Minibinder design against a putative integron gene cassette protein

The target was a putative integron gene cassette protein from an uncultured bacterium.

Target sequence: MISNVRRLTQAMASDSQIASVQRLQALFLKLHAIVSSEGGKNLVRNVSHILAILGEAEEDPALSAERVAEARGFYRSMSVVKGEFAEFHIWREDFNERLELNQPLEAIRESIWKEFESHV

Starting binder: MSLAEAGFSEEAVDRFLEQMRQARQEYKEELRRNPNSDGEEKEEISRRHFARLKELMDQFLSA

Backbone model:
Amino acid sequence: MISNVRRLTQAMASDSQIASVQRLQALFLKLHAIVSSEGGKNLVRNVSHILAILGEAEEDPALSAERVAEARGFYRSMSVVKGEFAEFHIWREDFNERLELNQPLEAIRESIWKEFESHV
Amino acid sequence: MSLAEAGFSEEAVDRFLEQMRQARQEYKEELRRNPNSDGEEKEEISRRHFARLKELMDQFLSA
């Protein structure tokens, strides 16, 4: 009896954790749109994989912290090894167009970093 | 493949990604501080920025 209650209590995600998963999903959906338009197949595949991990986090709140940590690890790997996302930017010959198109990308990058930082 | 399986320590990756983030913030701030710069000056600021990002990546991968 008491053991089962403690397990259920320990397994339940907080409302704050659930909201964080939803914010991450929204950010990665926006990123998916950008890399689908401006990136290559590797970046699209990597972002789609992160969305799948976050979907599992949403569907199983008991595992949401573990799934968010997994998404963070994959995002870090995609930034360095798998897709070189750390160097990714939108190229245009016109500087003002280039700047304007990259502003949403950089805002998303900063927001993802801040969200993952709150989970570490 | 995980970062550990690729041979990267968590500390080294953290430092690298923070350096990249800081470089991006400095670029954004430099553009904001120089709103009257002409197109040639803006292109030079941009060129320096992307050269810096490439330098950070090259240093990290060679470590």

All structures and binding outcomes described here came from computation, and none was measured.

Round 1 tested D14E/E18D/L31I, all in the binder's second helix, and the variant was a far poorer predicted binder. Asp14 had formed a salt bridge with target Arg76, while Glu18 and Leu31 had only grazed target Trp113 and the Phe95/Leu99 patch, respectively. No reliable complex emerged. Even these conservative mutations alter reach or branching, which may have mattered, but their effects could not be separated.

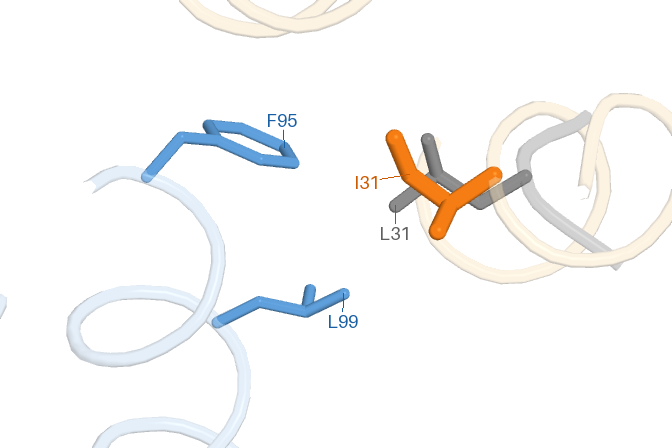
L31I beside target Phe95 and Leu99, with the old side chain gray, the new one orange and target residues blue. Only one of the repeated predictions is pictured each time, with dashes for its possible hydrogen bonds; the text goes by what most predictions agree on, which may be fewer bonds.

In round 2, L3H/A6F/K42L sharply decreased predicted affinity. In the binder's first helix, Leu3 had rested against target Arg76 and Ser77, and Ala6 had brushed Val81. Lys42, in the third helix, had lain against target Phe95. The model could not place the variant with confidence, so added polarity at position 3, bulk at 6 and lost charge at 42 all remained possible causes.

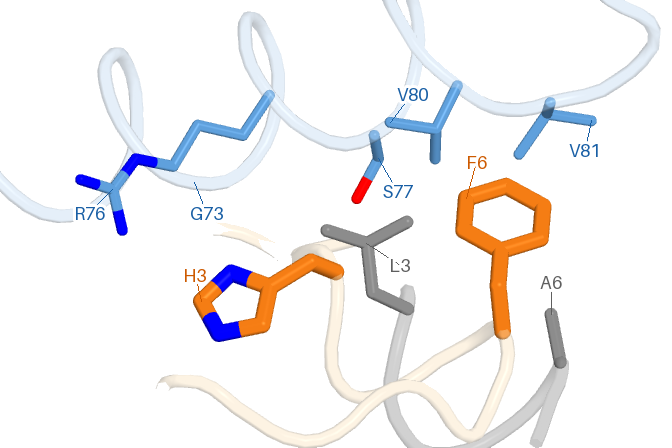
L3H and A6F near target Arg76, Ser77, Val80 and Val81.

R24N/E43I, in round 3, was predicted to be very damaging. From the second helix, binder Arg24 had hydrogen-bonded to the target's Ala86 backbone, paired with Glu106 and leaned on the like-charged Arg109. From the third, binder Glu43 had contacted target Phe95 and paired with Arg98. Short, neutral asparagine and nonpolar isoleucine cannot form those salt bridges, a plausible reason that no dependable binding mode was found.

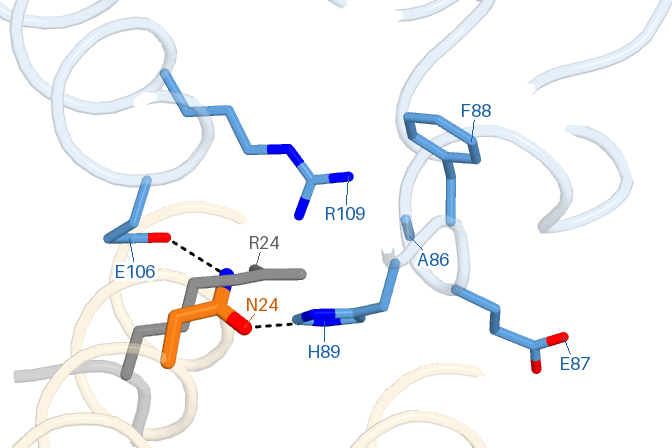
R24N with target Ala86, His89, Glu106 and Arg109.

Round 4 tried M1Q at the binder's N-terminus, and it was inferior by the score. The backbone of Met1 had hydrogen-bonded to target Ser77, whereas Gln1 only skimmed Ser77 and Lys82. Binder Phe16 also lost contact with target Ala86, and binder Ser46 lost its hydrogen bond to target Arg98. Since glutamine has the same backbone, the side chain probably acted indirectly, by changing how the chain settled.

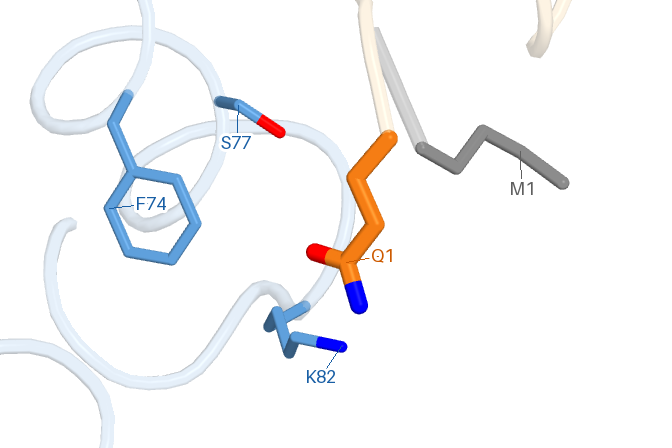
M1Q near target Phe74, Ser77 and Lys82.

K28M, in round 5, was predicted to be tolerated, with essentially no change, and was not kept. Lys28, in the binder's second helix, had no consistent partner, while the flexible, nonpolar Met28 lay against target Leu99, Asn102, Gln103 and Glu106. The binder shifted, and its Tyr27 gained a hydrogen bond to target His89. However, binder Phe8 and Phe16 parted from target Val81 and Ala86, and binder Glu43 lost its salt bridge to target Arg98. Gains and losses apparently cancelled.

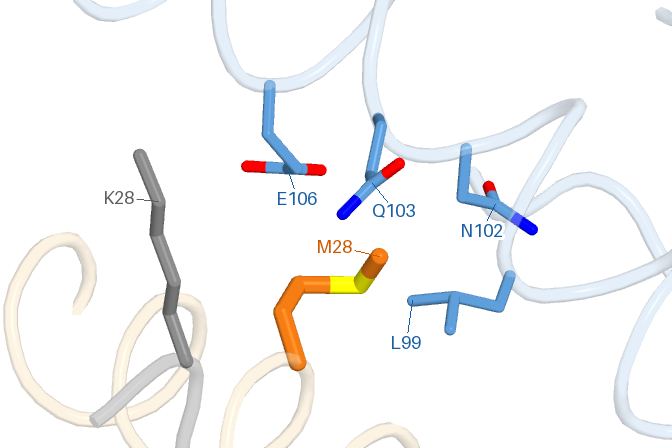
K28M with target Leu99, Asn102, Gln103 and Glu106.

Round 6 combined E10F/F50L/M57Q, which was computed to be strongly unfavorable. Glu10, in the binder's second helix, had paired with target Arg76. In the third helix, Phe50 had contacted target His89 and Met57 had contacted Glu87. The variant had no credible docked position. Removing an acid, an aromatic ring and a nonpolar side chain together may have weakened several parts of the interface at once.

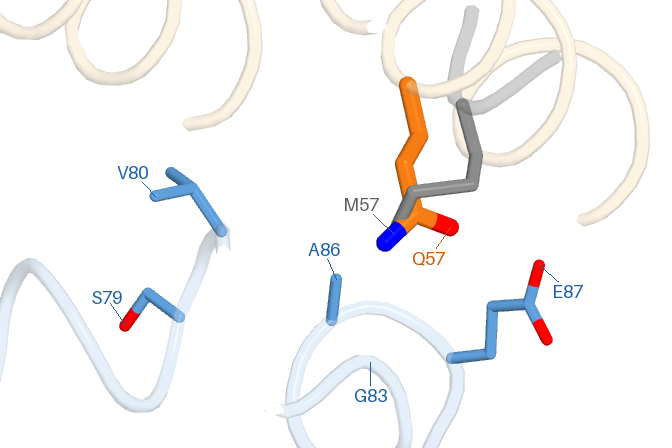
M57Q near target Val80, Ala86 and Glu87.

In round 7, L3N/F50Q/M57Y gave a poorer predicted binder. Binder Asn3 hydrogen-bonded to target Ser77 but lacked leucine's contact with Arg76, and binder Gln50 scarcely reached target His89. Binder Tyr57 traded methionine's contact with target Glu87 for hydrogen bonds to the Val80 and Gly83 backbone. Binder Val13 and Leu17 gained contact with target Val80, but the binder's Phe8 left target Val81 and its Ser46 lost the bond to Arg98. The new polar contacts seemingly did not repay the lost packing.

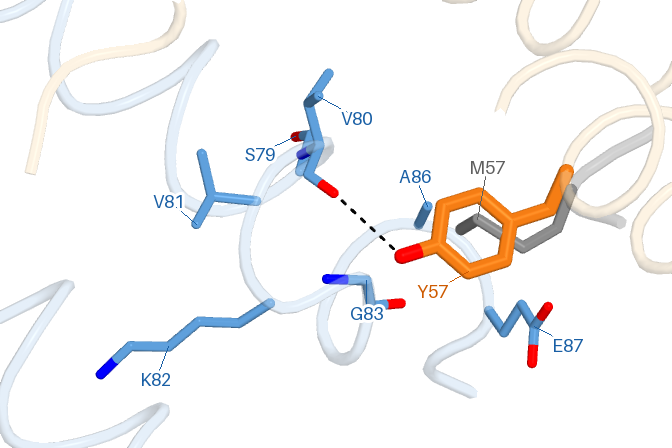
M57Y with target Val80, Gly83 and Glu87.

Predicted affinity decreased steeply with L3D/Y27R in round 8, and no trustworthy complex was obtained. Binder Leu3 had covered parts of target Arg76 and Ser77, and Tyr27, in the second helix, had lightly touched target Phe95. Both became charged, which could be costly where a side chain is partly buried, though neither mutation was tested alone.

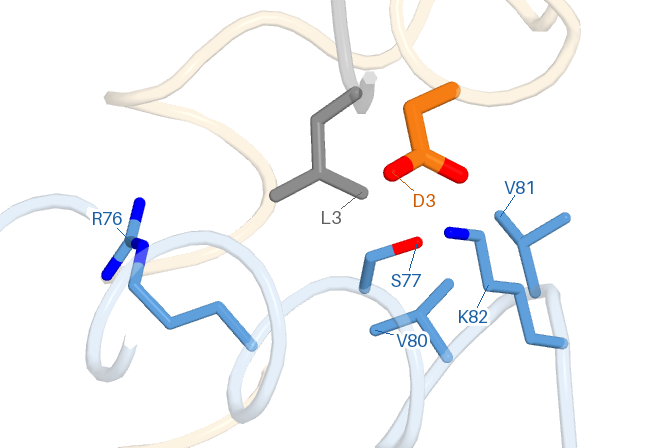
L3D, laid onto the earlier design's pose, near target Arg76, Ser77 and Val80.

Round 9's E10R/F16Y/L53M was far inferior by the score, and its placement was uncertain. Arginine put a positive charge where binder Glu10 had paired with target Arg76. Tyrosine added a hydroxyl to Phe16, a second-helix residue that had sat against nonpolar target Val80 and Ala86. Leu53, in the third helix, had made only marginal contact with target Glu87. Charge repulsion and a poorly accommodated hydroxyl were both reasonable suspects.

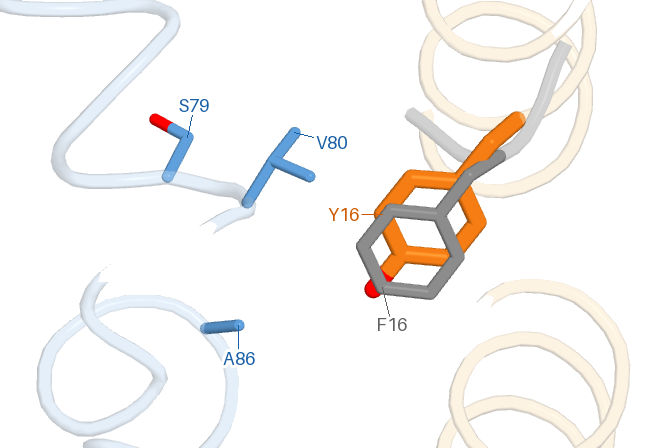
F16Y beside target Ser79, Val80 and Ala86.

Round 10 introduced E5Y/A6H/L61D, which was predicted to be advantageous and replaced the starting design as the baseline. In the binder's first helix, neither Glu5 nor Tyr5 held a steady target contact, and His6 lost alanine's faint one with target Val81. Near the end of the third helix, Asp61 just reached target Val80 and Lys82, where leucine had no regular partner. The binder moved, pairing its Asp58 with target Lys82 and bringing its Leu17 onto target Ser79. Binder Phe8 left target Val80 and Val81, and binder Phe16 left Ala86. Extra negative charge near the target's Lys82 loop may have helped, but no single mutation could be credited.

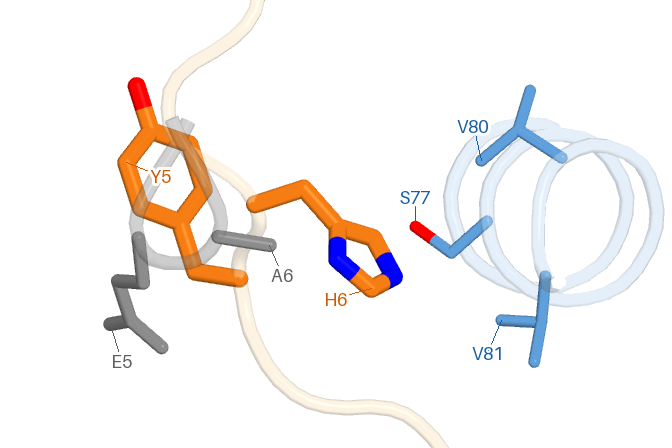
E5Y and A6H near target Ser77, Val80 and Val81.

Against this new baseline, D14H/L31Y in round 11 was a much poorer predicted binder, with no convincing bound arrangement. Histidine removed the negative charge with which binder Asp14 had engaged target Arg76. Tyrosine put a larger, more polar group where binder Leu31 now rested on target Phe95. Either could have disturbed the fit.

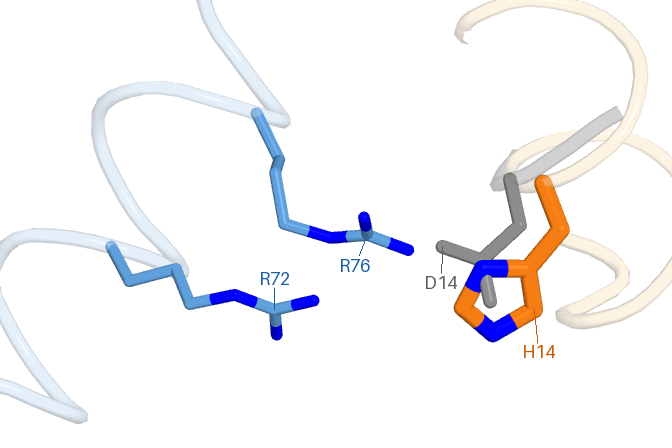
D14H, laid onto the earlier design's pose, with target Arg72 and Arg76.

Round 12 tested L31Y/E43K, which was computed to be highly unfavorable. Binder Leu31, against target Phe95, was again enlarged, and binder Glu43, the partner of target Arg98, had its charge reversed. The model did not settle on a complex. Repulsion from Arg98 was plausible, but L31Y was shared with the previous round and might have accounted for both results.

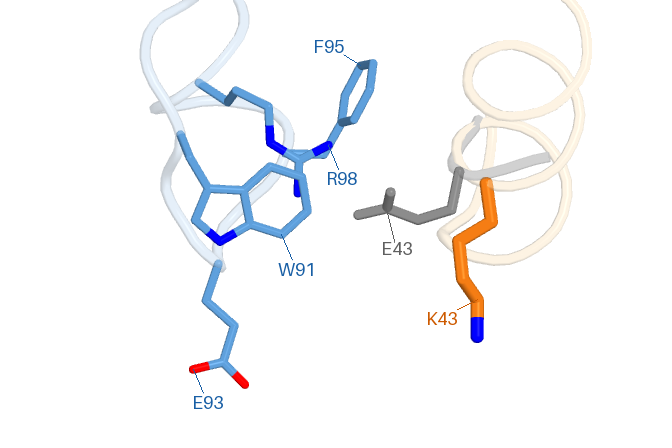
E43K, laid onto the earlier design's pose, near target Glu93, Phe95 and Arg98.

With Y27G alone, in round 13, predicted affinity decreased greatly and the binding mode became unreliable. Binder Tyr27 had made only slight contact with target Phe95, too little to explain the result. Glycine destabilizes helices and removes the whole side chain, so the ring may have supported the binder's own fold. Such a role would also fit the result with arginine in round 8.

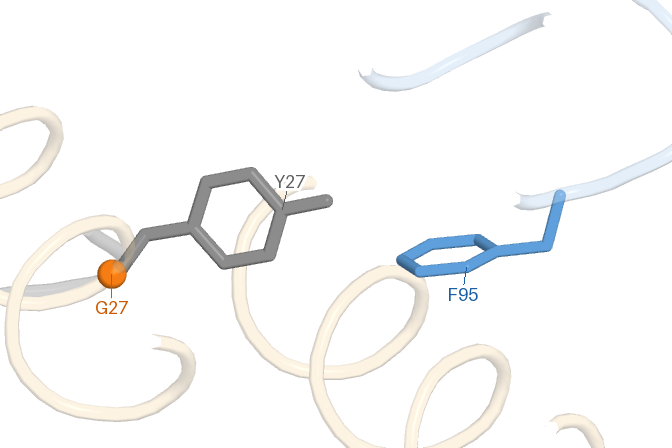
Y27G beside target Phe95.

Q25L, in round 14, was superior by the score and was carried forward. Both glutamine and leucine at this second-helix position only brushed target Glu110, so the contacts did not explain the gain. Leucine favors helices and may have steadied the binder.

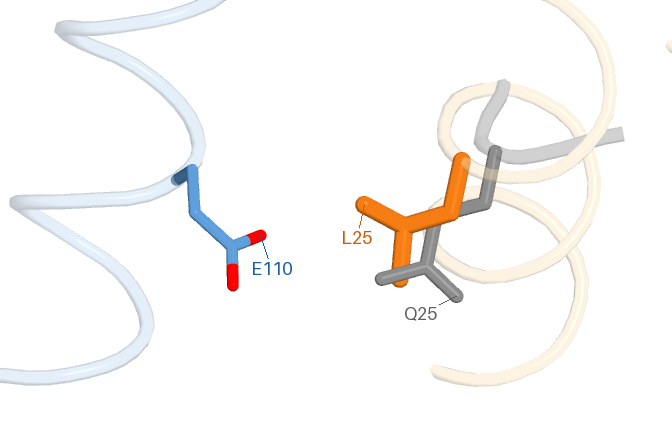
Q25L beside target Glu110.

In round 15, F50H left predicted affinity about unchanged, and the baseline kept phenylalanine. Binder His50 sat against target His89 as Phe50 had, although binder Leu17 lost contact with target Val80. A flat ring may be what this position needs, since the leucine and glutamine variants had fared worse, albeit alongside other mutations.

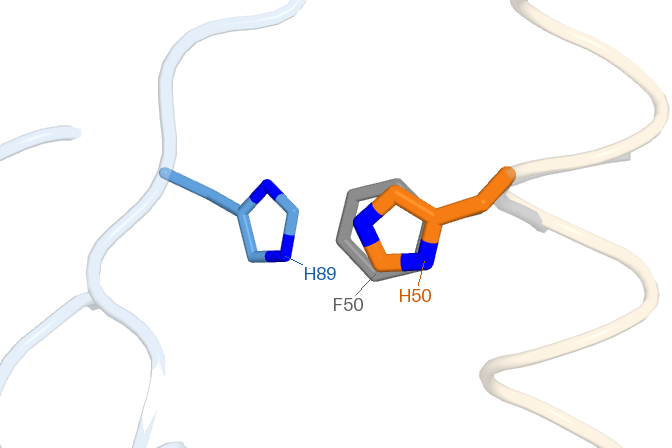
F50H with target His89.

Round 16 made L17M/R21H in the second helix, producing a better predicted binder that became the baseline. Binder Leu17 had contacted target Arg76, Ser79 and Val80, while the longer Met17 kept Ser79 and reached Tyr75 and Glu117. Binder His21 stayed against target Trp113 but gave up arginine's salt bridge to Glu110. Binder Glu10 gained a backbone hydrogen bond with target Arg76, and binder Asp14 paired with target Arg72, despite also approaching the like-charged Glu117. The pair may have seated the helix better, though their separate contributions were unknown.

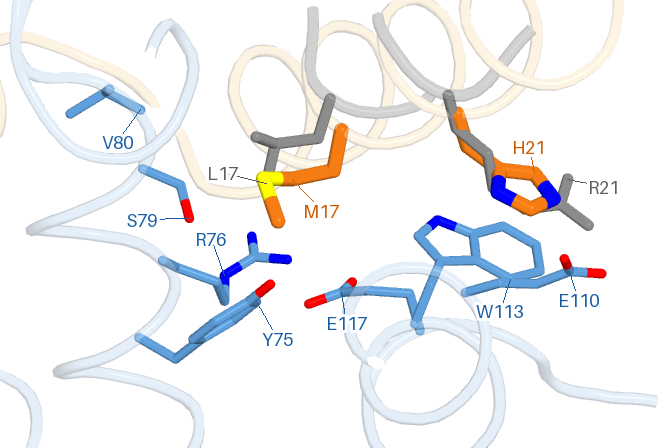
L17M and R21H with target Tyr75, Ser79, Glu110, Trp113 and Glu117.

E18R/M57R, in round 17, was computed to be roughly neutral and was not adopted. Binder Arg18 lay against target Trp113, which glutamate had hardly reached. Binder Met57 had nestled among target Val80, Lys82 and Ala86. Arg57 kept Lys82, hydrogen-bonded to the target backbone at Ser79, Val80 and Val81, and paired with Glu87. Binder Val13 and Met17 added packing, but the newly gained contacts of binder Glu10 and Asp14 disappeared. Those losses, and the cost of stripping water from arginine, may have offset the gains.

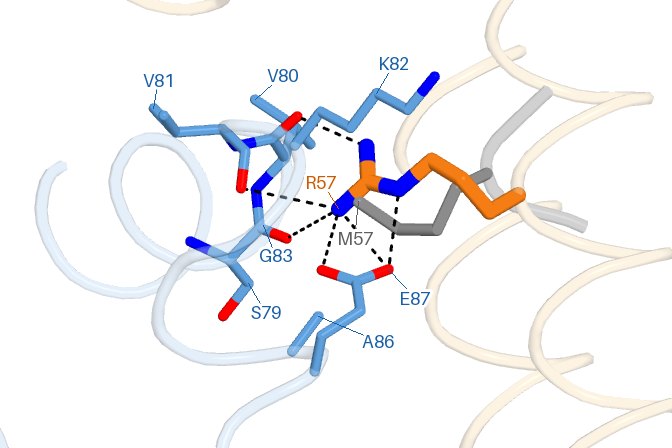
M57R with target Ser79, Val80, Val81, Lys82 and Glu87.

The best design was that of round 16, carrying E5Y/A6H/L17M/R21H/Q25L/L61D. It was a far better predicted binder than the start, with a confidently modelled interface.

Final binder: MSLAYHGFSEEAVDRFMEQMHQARLEYKEELRRNPNSDGEEKEEISRRHFARLKELMDQFDSA

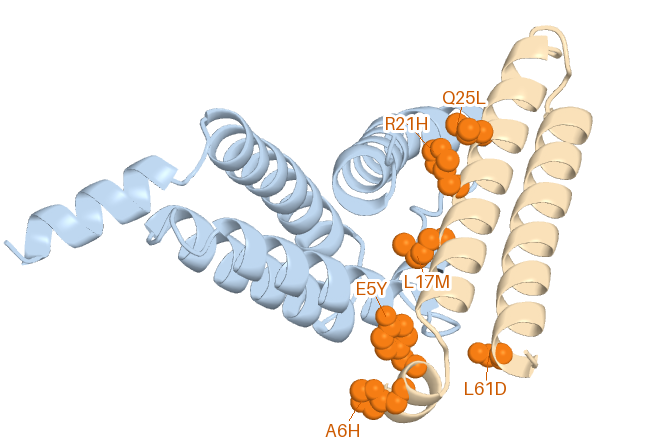
The whole final complex, with the target pale blue, the binder pale orange and side chains that differ from the start as orange spheres.

The predictions favored acidic binder residues opposite the target's basic ones: Glu10 and Asp14 at target Arg76 and Arg72, Glu43 at Arg98, and Asp58 and Asp61 at Lys82. Conversely, binder Arg24, Lys28 and Lys54 paired with target Glu106, Glu110 and Glu87 in the final model, with Arg24 also reaching the Ala86 backbone.

Packing was favored between these charges. Binder Phe16, Met57 and Phe60 covered target Val80, flexible Met17 reached target Tyr75, and rings at binder positions 21 and 50 met target Trp113 and His89. Binder Lys42, Glu43 and Ser46 lay against target Phe95. Tyr27 and Leu25 mattered despite little direct contact, possibly by supporting the binder's helix.

The predictions argued against glycine at binder position 27 and glutamine at position 1. Less certainly, because the mutations came in groups, they argued against replacing Leu3, Leu31 or Arg24 and against altering the acids at 10, 14 and 43. New contacts brought no predicted benefit when established ones were lost in exchange.